# Shaping a nanobody against an HNH domain-containing protein

Target, an HNH domain-containing protein: MSRYNRYMSKLQSDTDCCFFCGSPRMLEWHHIFGAANKKNSEKYGLMVRLCHNCHNEPPHGVHHNAELMRSLRRHGQIVFEETHSREEFRKIFGRNYIEAD

Starting nanobody, numbered sequentially rather than by an antibody scheme: EVQLVESGGGLVQPGGSLRLSCAASGFTFRHYYDSWVRQAPGKGLEWIGRINSYDFPQYNPSLESLVTISRDNSKNTLYLQMNSLRAEDTATYYCARAEYDDDSGGLVPVYWGQGTTVTVSS

This is the structural model for those sequences.
Amino acid sequence: MSRYNRYMSKLQSDTDCCFFCGSPRMLEWHHIFGAANKKNSEKYGLMVRLCHNCHNEPPHGVHHNAELMRSLRRHGQIVFEETHSREEFRKIFGRNYIEAD
Amino acid sequence: EVQLVESGGGLVQPGGSLRLSCAASGFTFRHYYDSWVRQAPGKGLEWIGRINSYDFPQYNPSLESLVTISRDNSKNTLYLQMNSLRAEDTATYYCARAEYDDDSGGLVPVYWGQGTTVTVSS
């Protein structure tokens, strides 16, 4: 895999530091919407750079912190809706993270 | 070189709302993290939350339903909106600007304001 297979982010213009804590070390790409929506996250730039601690390290990493994950997904939806409708978001991603329904 | 000045404190009745401001002057870092912290009389510091340079906030879980942190970059001003205030929210409220510190592996407040006092009383 070459170094030219990089993702991009609509949430974060400088991807050389962690979106949560600013660390420049051990950076990993995080798909804001994973699983079945990984390709959609890539397509629409719903990606952030996170250091390993903020990405995966218990108990504070986003994969171990449901409230932080939900807040990040809400933020991703807000950014998506700058150029798309809420109905488009729901059609593509299958749910609404801004409203309880 | 960065100066932070809080304002908007005062006397408010229980159940009321208040918005505090933190005006920043000096050079703004590309990846700054601005925070709100409070200290009730005779108590230690309590972290309220922070906001990154992409306007993503993170909150103390115990306060998340009561507060909102936002920023107006055109005015270089940080805000703290507080709702449903209670007597225990009486405190001096500080804003701080944090930088990533490689030695601690985390964000460390470098610049602090002088604080603004909120009193919640009948």

All structures and effects on binding described here come from computational prediction, not laboratory measurement.

## CDR1 and CDR2 at the target loop

Round 1. Do H31S and Y33F compromise binding? The nanobody's H31 hydrogen-bonds to target D14 and touches C17. Its Y33 lies against target F20, C21 and G22 and hydrogen-bonds to the backbone of C18, F19 and G22.

Prediction: No, they strengthen it, and this variant becomes the parent sequence. S31 only grazes the target, while F33 keeps the ring contacts without the hydrogen bonds. Those bonds may not have repaid the cost of burying a hydroxyl.

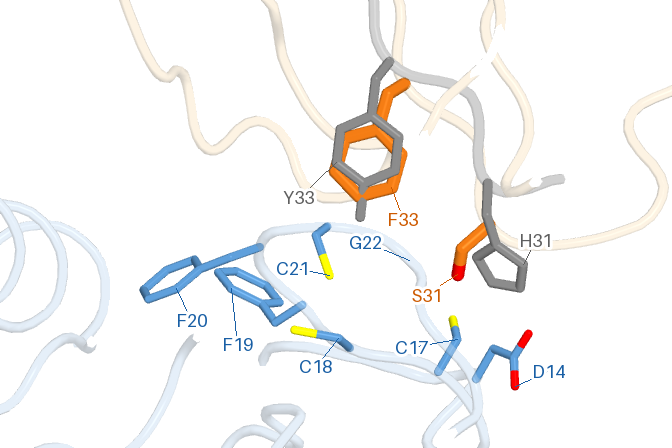
H31S and Y33F by target D14 and C17 to G22, with old side chains gray, new ones orange and target residues blue. Throughout, dashed lines are the polar contacts of just the one model drawn; the text counts only contacts that most of the models share.

Round 2. Do R50Y and F56Y raise, lower or preserve binding? Nanobody R50 hydrogen-bonds to the target's F20 backbone. Its F56 nestles among target F19, F20 and helix residues L68, S71, L72 and H75.

Prediction: They lower it sharply, leaving no reliable binding arrangement. A lost backbone bond or a hydroxyl entering a largely hydrophobic pocket could be responsible.

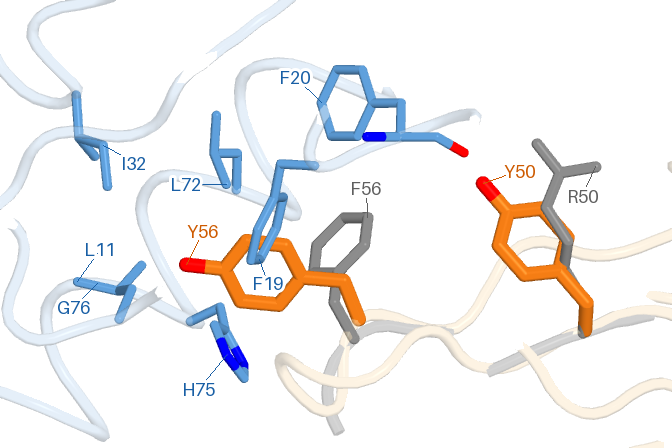
R50Y and F56Y overlaid on the parent's pose, near target F19, F20 and L72.

Round 3. Y54Q and Q58Y: keep or toss? Nanobody Y54 contacts target L11, Q12, S13 and F19, hydrogen-bonds to the S13 and D14 backbone, and bonds to H75 through its own backbone. Nanobody Q58 touches target F20.

Prediction: Toss; binding is much worse, and the nanobody's placement becomes uncertain. Losing the well-connected Y54 ring is a plausible cause.

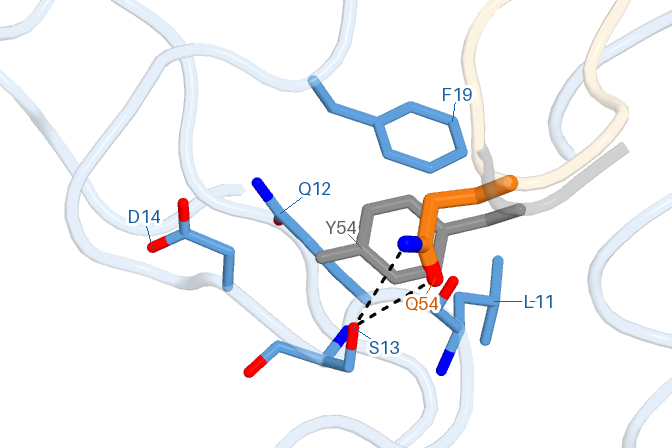
Y54Q beside target L11 to D14 and F19.

## Side chains across all three CDRs

Round 4. What affinity change is expected from R30Y and Y100S? Nanobody R30 has no lasting contact, while Y100 in CDR3 covers target G22, S23 and P24.

Prediction: A large decrease, with no dependable complex. Serine is probably too small to cover that stretch, though R30Y may contribute.

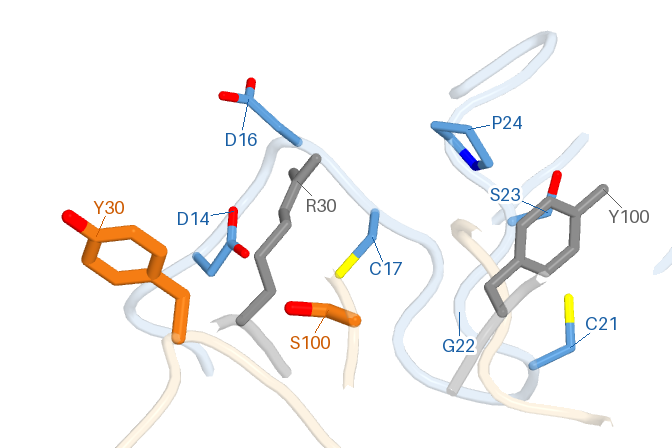
R30Y and Y100S overlaid on the parent's pose, near target D14 and G22 to P24.

Round 5. Is binding compromised by F33A and P57A? Nanobody F33 rests on target F20, C21 and G22; its P57 has no consistent partner.

Prediction: Yes, it weakens. Neither alanine holds a contact. Nanobody R50 also loses its bond to target F20, and nanobody Y54 loses target L11 and H75, suggesting that the F33 ring helps seat CDR2.

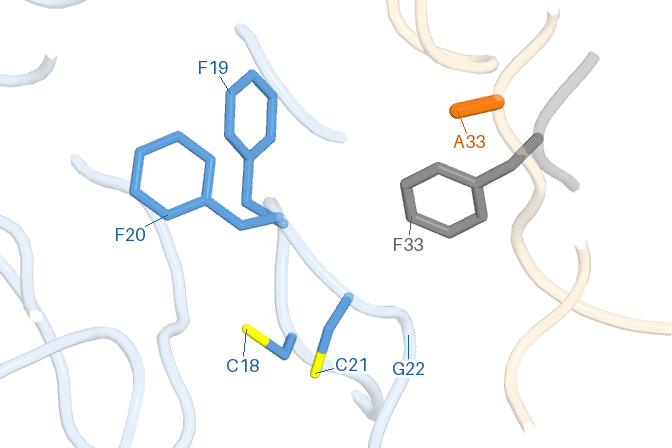
F33A beside target C18 to G22.

Round 6. Is binding raised, lowered or preserved by S31H and P57A? Nanobody S31 brushes target D14 and C17, while its P57 again lacks a steady contact.

Prediction: It is roughly preserved, and the parent sequence stays. H31 meets target C17 and F19, and A57 remains unengaged. Both positions appear tolerant, pointing to position 33 as the likelier driver in rounds 1 and 5.

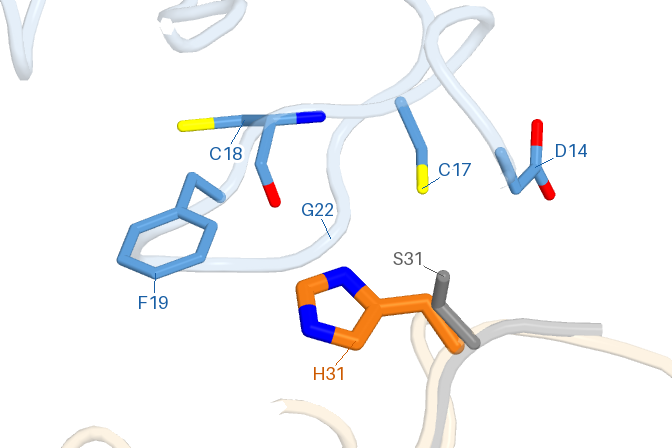
S31H near target D14, C17 and F19.

Round 7. N52R and F56Y: keep or toss? Nanobody N52 touches target F19 and hydrogen-bonds to its backbone. Nanobody F56 occupies the pocket between the target's loop and helix.

Prediction: Toss; binding falls steeply, and no convincing pose emerges. Arginine may be too long for the asparagine's site, but F56Y is also suspect.

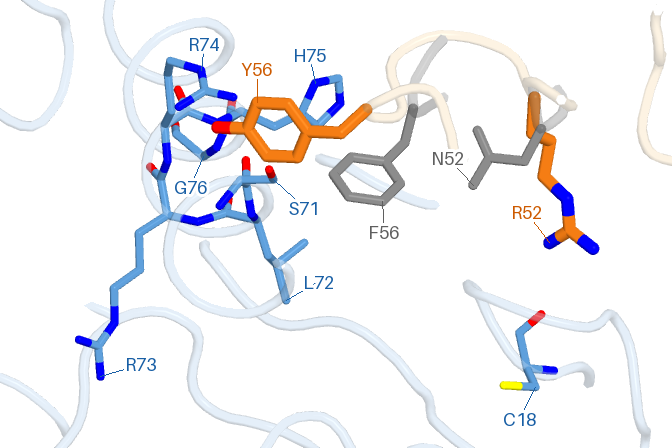
N52R and F56Y overlaid on the parent's pose, near target C18, L72 and H75.

Round 8. What is the expected affinity change for Y100W and D102E? Nanobody Y100 lies along target G22 to P24, and its D102 forms a salt bridge with target R25.

Prediction: An increase, so both mutations enter the parent sequence. W100 keeps those contacts and adds target C21, while E102 retains the bridge. The broader ring, the longer acid or both may fit better.

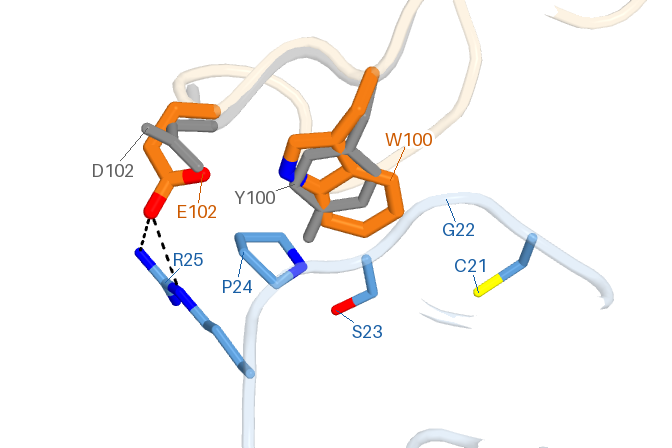
Y100W and D102E along target C21 to R25.

Round 9. Do Y54F and D55G compromise binding? Nanobody Y54 contacts target L11 to S13 and F19, with hydrogen bonds to D14 and H75. Nanobody D55 skims target H75.

Prediction: Yes, binding declines. F54 keeps the packing and G55 still skims target H75, but both hydrogen bonds disappear. The hydroxyl may be useful here, or glycine may loosen CDR2.

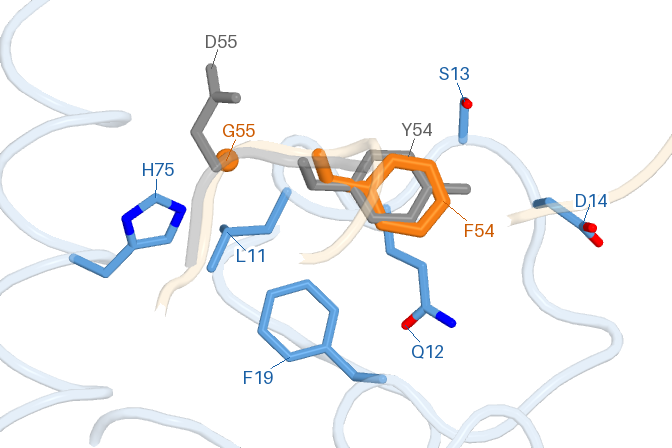
Y54F and D55G near target L11 to D14, F19 and H75.

Round 10. Do F33Y and D55S raise, lower or preserve binding? Nanobody F33 sits against target F20 to G22, and its D55 lightly touches target H75.

Prediction: They lower it. Y33 hydrogen-bonds to the target's C18 and G22 backbone but loses F20, while S55 keeps the faint contact. As in round 1, a plain ring seems preferable.

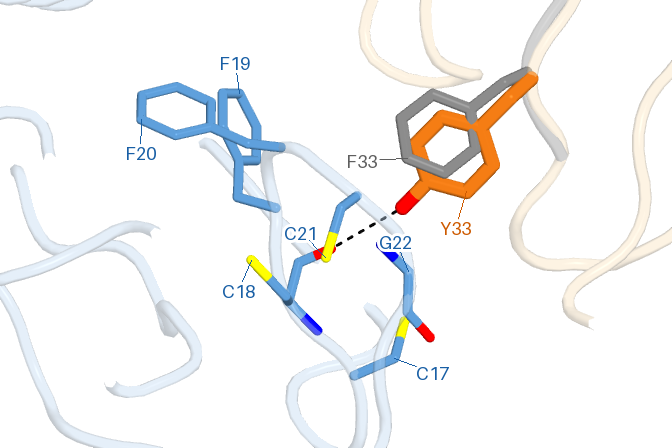
F33Y beside target C17 to G22.

## The CDR2 pocket and the flanking charges

Round 11. N52W and F56M: keep or toss? Nanobody N52 bonds to the target's F19 backbone, and its F56 fills the pocket beside target L68 and L72.

Prediction: Toss; binding is far weaker, with no trustworthy placement. Tryptophan may crowd the loop, and flexible methionine may replace a flat ring poorly.

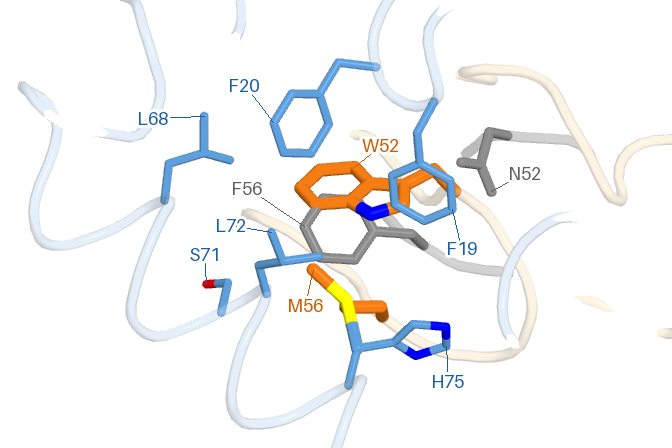
N52W and F56M near target F19, F20, L68 and L72.

Round 12. How is affinity expected to change with R30E and E102D? In the current parent sequence, R30 forms a salt bridge with target D14, as nanobody E102 does with target R25.

Prediction: It decreases. D102 keeps its bridge. E30 hydrogen-bonds to target S13 but sits against the negative D14, so repulsion is a likely cause, perhaps alongside the shorter acid at 102.

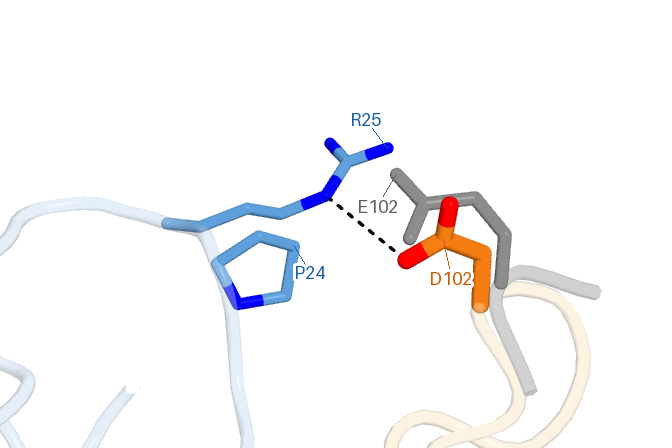
E102D beside target P24 and R25.

Round 13. Does binding suffer with Y54R and F56Y? Nanobody Y54 spans target L11 to D14, F19 and H75, while its F56 sits between target F19, F20 and the helix.

Prediction: Yes, severely, and the complex cannot be modelled with confidence. Both mutations add polarity where aromatic packing seems to matter.

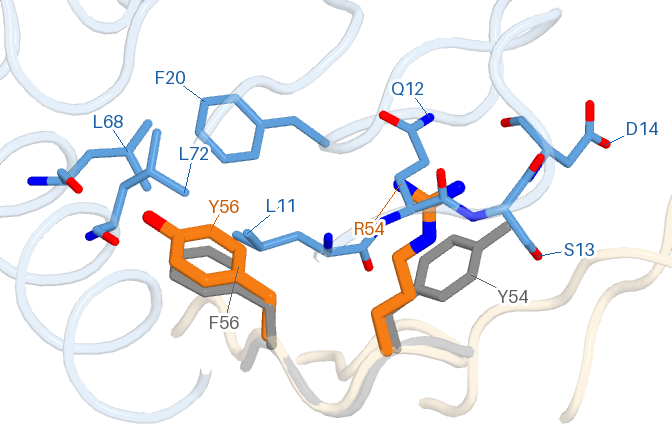
Y54R and F56Y overlaid on the parent's pose, near target L11 to D14, F20 and L72.

Round 14. Is binding raised, lowered or preserved by Y54L and E102Q? Nanobody Y54 packs and hydrogen-bonds along target L11 to D14, and its E102 pairs with target R25.

Prediction: It is greatly lowered, leaving the pose unresolved. Leucine lacks the ring and hydroxyl, and glutamine lacks the charge; either loss could matter.

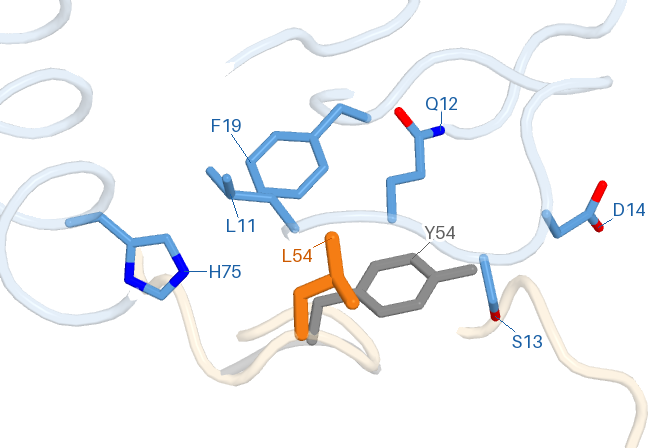
Y54L overlaid on the parent's pose, near target L11 to D14, F19 and H75.

## Hydrophobic contacts around target F19 to P24

Round 15. F56V and L107G: keep or toss? Nanobody F56 reaches both the target's loop and its helix, and L107 in CDR3 leans on target C21.

Prediction: Toss; binding drops heavily, with no credible pose. Shrinking both side chains probably removes too much hydrophobic surface.

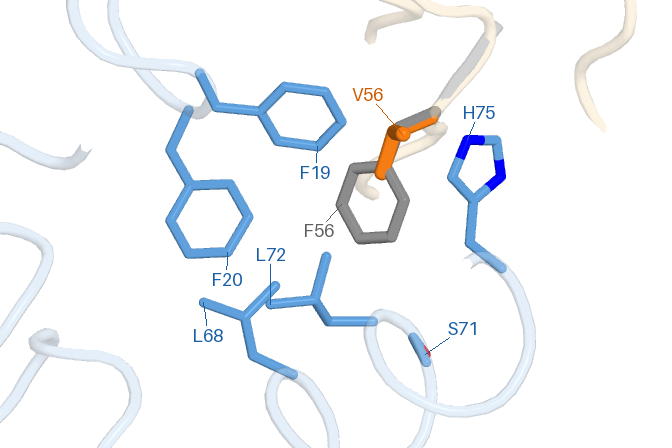
F56V overlaid on the parent's pose, among target F19, F20, L68 and L72.

Round 16. What affinity change is expected from F33Y and W100Y? Nanobody F33 covers target F20 to G22, and its W100 covers target C21 to P24.

Prediction: A large decrease. Y33 keeps its packing and adds bonds to the target's C18 and G22 backbone, while Y100 loses target C21. The direction fits earlier rounds, but these modest contact changes do not explain the size.

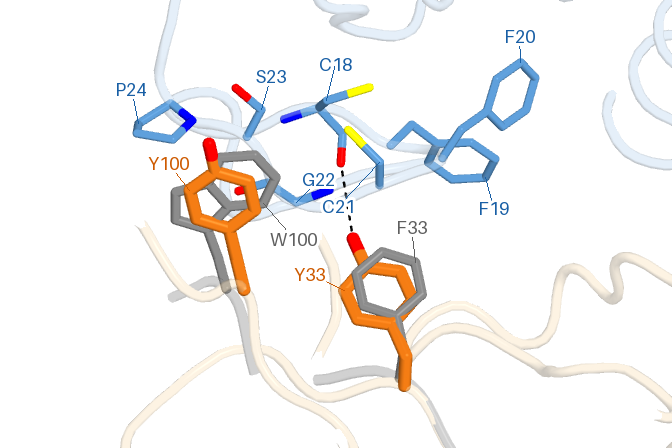
F33Y and W100Y along target C18 to P24.

Round 17. Do F56W and W100Q compromise binding? Nanobody F56 lodges between target F19, F20 and the helix, and its W100 lies over target C21 to P24.

Prediction: Yes, badly, and no reliable arrangement remains. Tryptophan may overfill the pocket, while glutamine gives up a broad aromatic face.

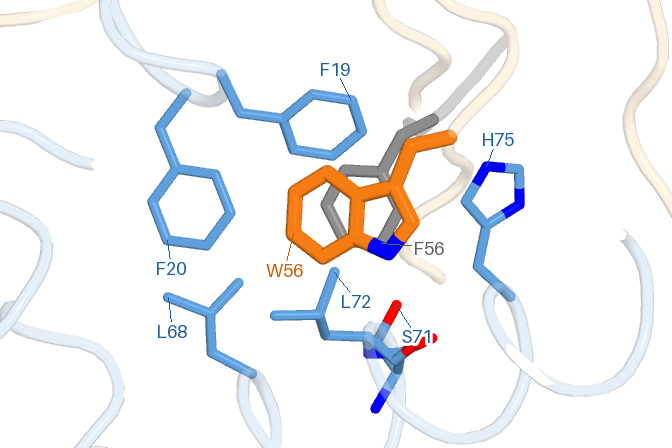
F56W among target F19, F20, L68, L72 and H75.

Round 18. Do F56Q and Q58F raise, lower or preserve binding? Both nanobody residues touch target F20, and F56 also reaches target F19 and the helix.

Prediction: They lower it greatly, leaving the binding geometry uncertain. A ring at 58 apparently cannot compensate for a polar group in the pocket, and may itself interfere.

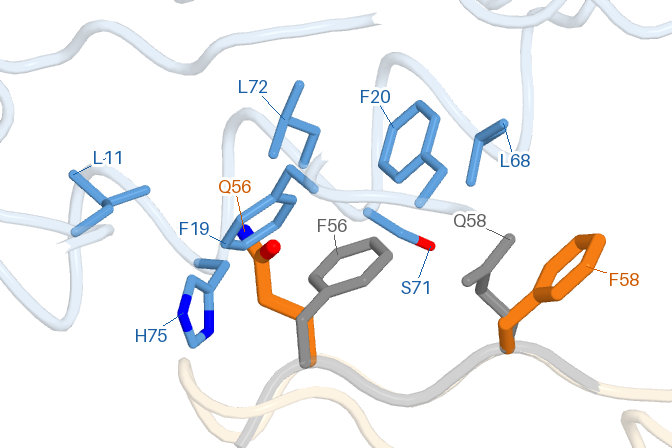
F56Q and Q58F overlaid on the parent's pose, near target F19, F20 and L72.

## The whole interface

The best design comes from round 8, carries H31S, Y33F, Y100W and D102E, and is predicted to bind far better than the start. Confidence in its modelled interface is moderate.

Final sequence: EVQLVESGGGLVQPGGSLRLSCAASGFTFRSYFDSWVRQAPGKGLEWIGRINSYDFPQYNPSLESLVTISRDNSKNTLYLQMNSLRAEDTATYYCARAEWDEDSGGLVPVYWGQGTTVTVSS

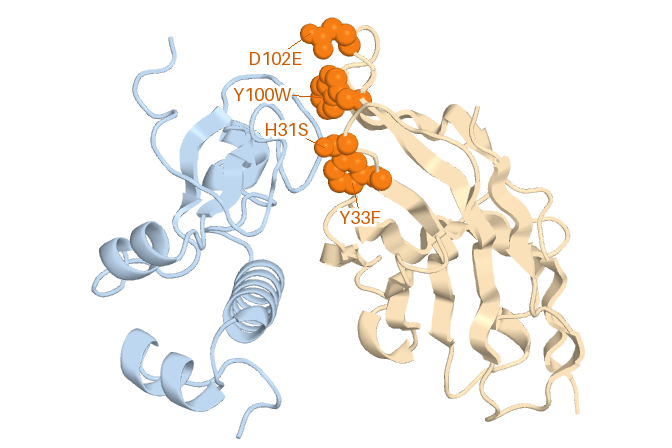
The final complex, with the target pale blue, the nanobody pale orange and mutated side chains as orange spheres.

The predictions favor aromatic cover for the target's loop: phenylalanine at nanobody position 33 over target F20 to G22, tyrosine at 54 along target L11 to D14, phenylalanine at 56 in the pocket, and tryptophan at 100 over target C21 to P24. Around these, they favor keeping the nanobody's R50 and N52 for backbone hydrogen bonds, its Q58 and L107 for packing, and its R30 and E102 opposite target D14 and R25.

They disfavor a hydroxyl or a tiny side chain at 33, bulky residues at 52, an acid at 30, and ring loss at 54 or 100. Every variant replacing F56 is predicted to bind far worse, although mutations always come in pairs, so each single-position preference remains an inference.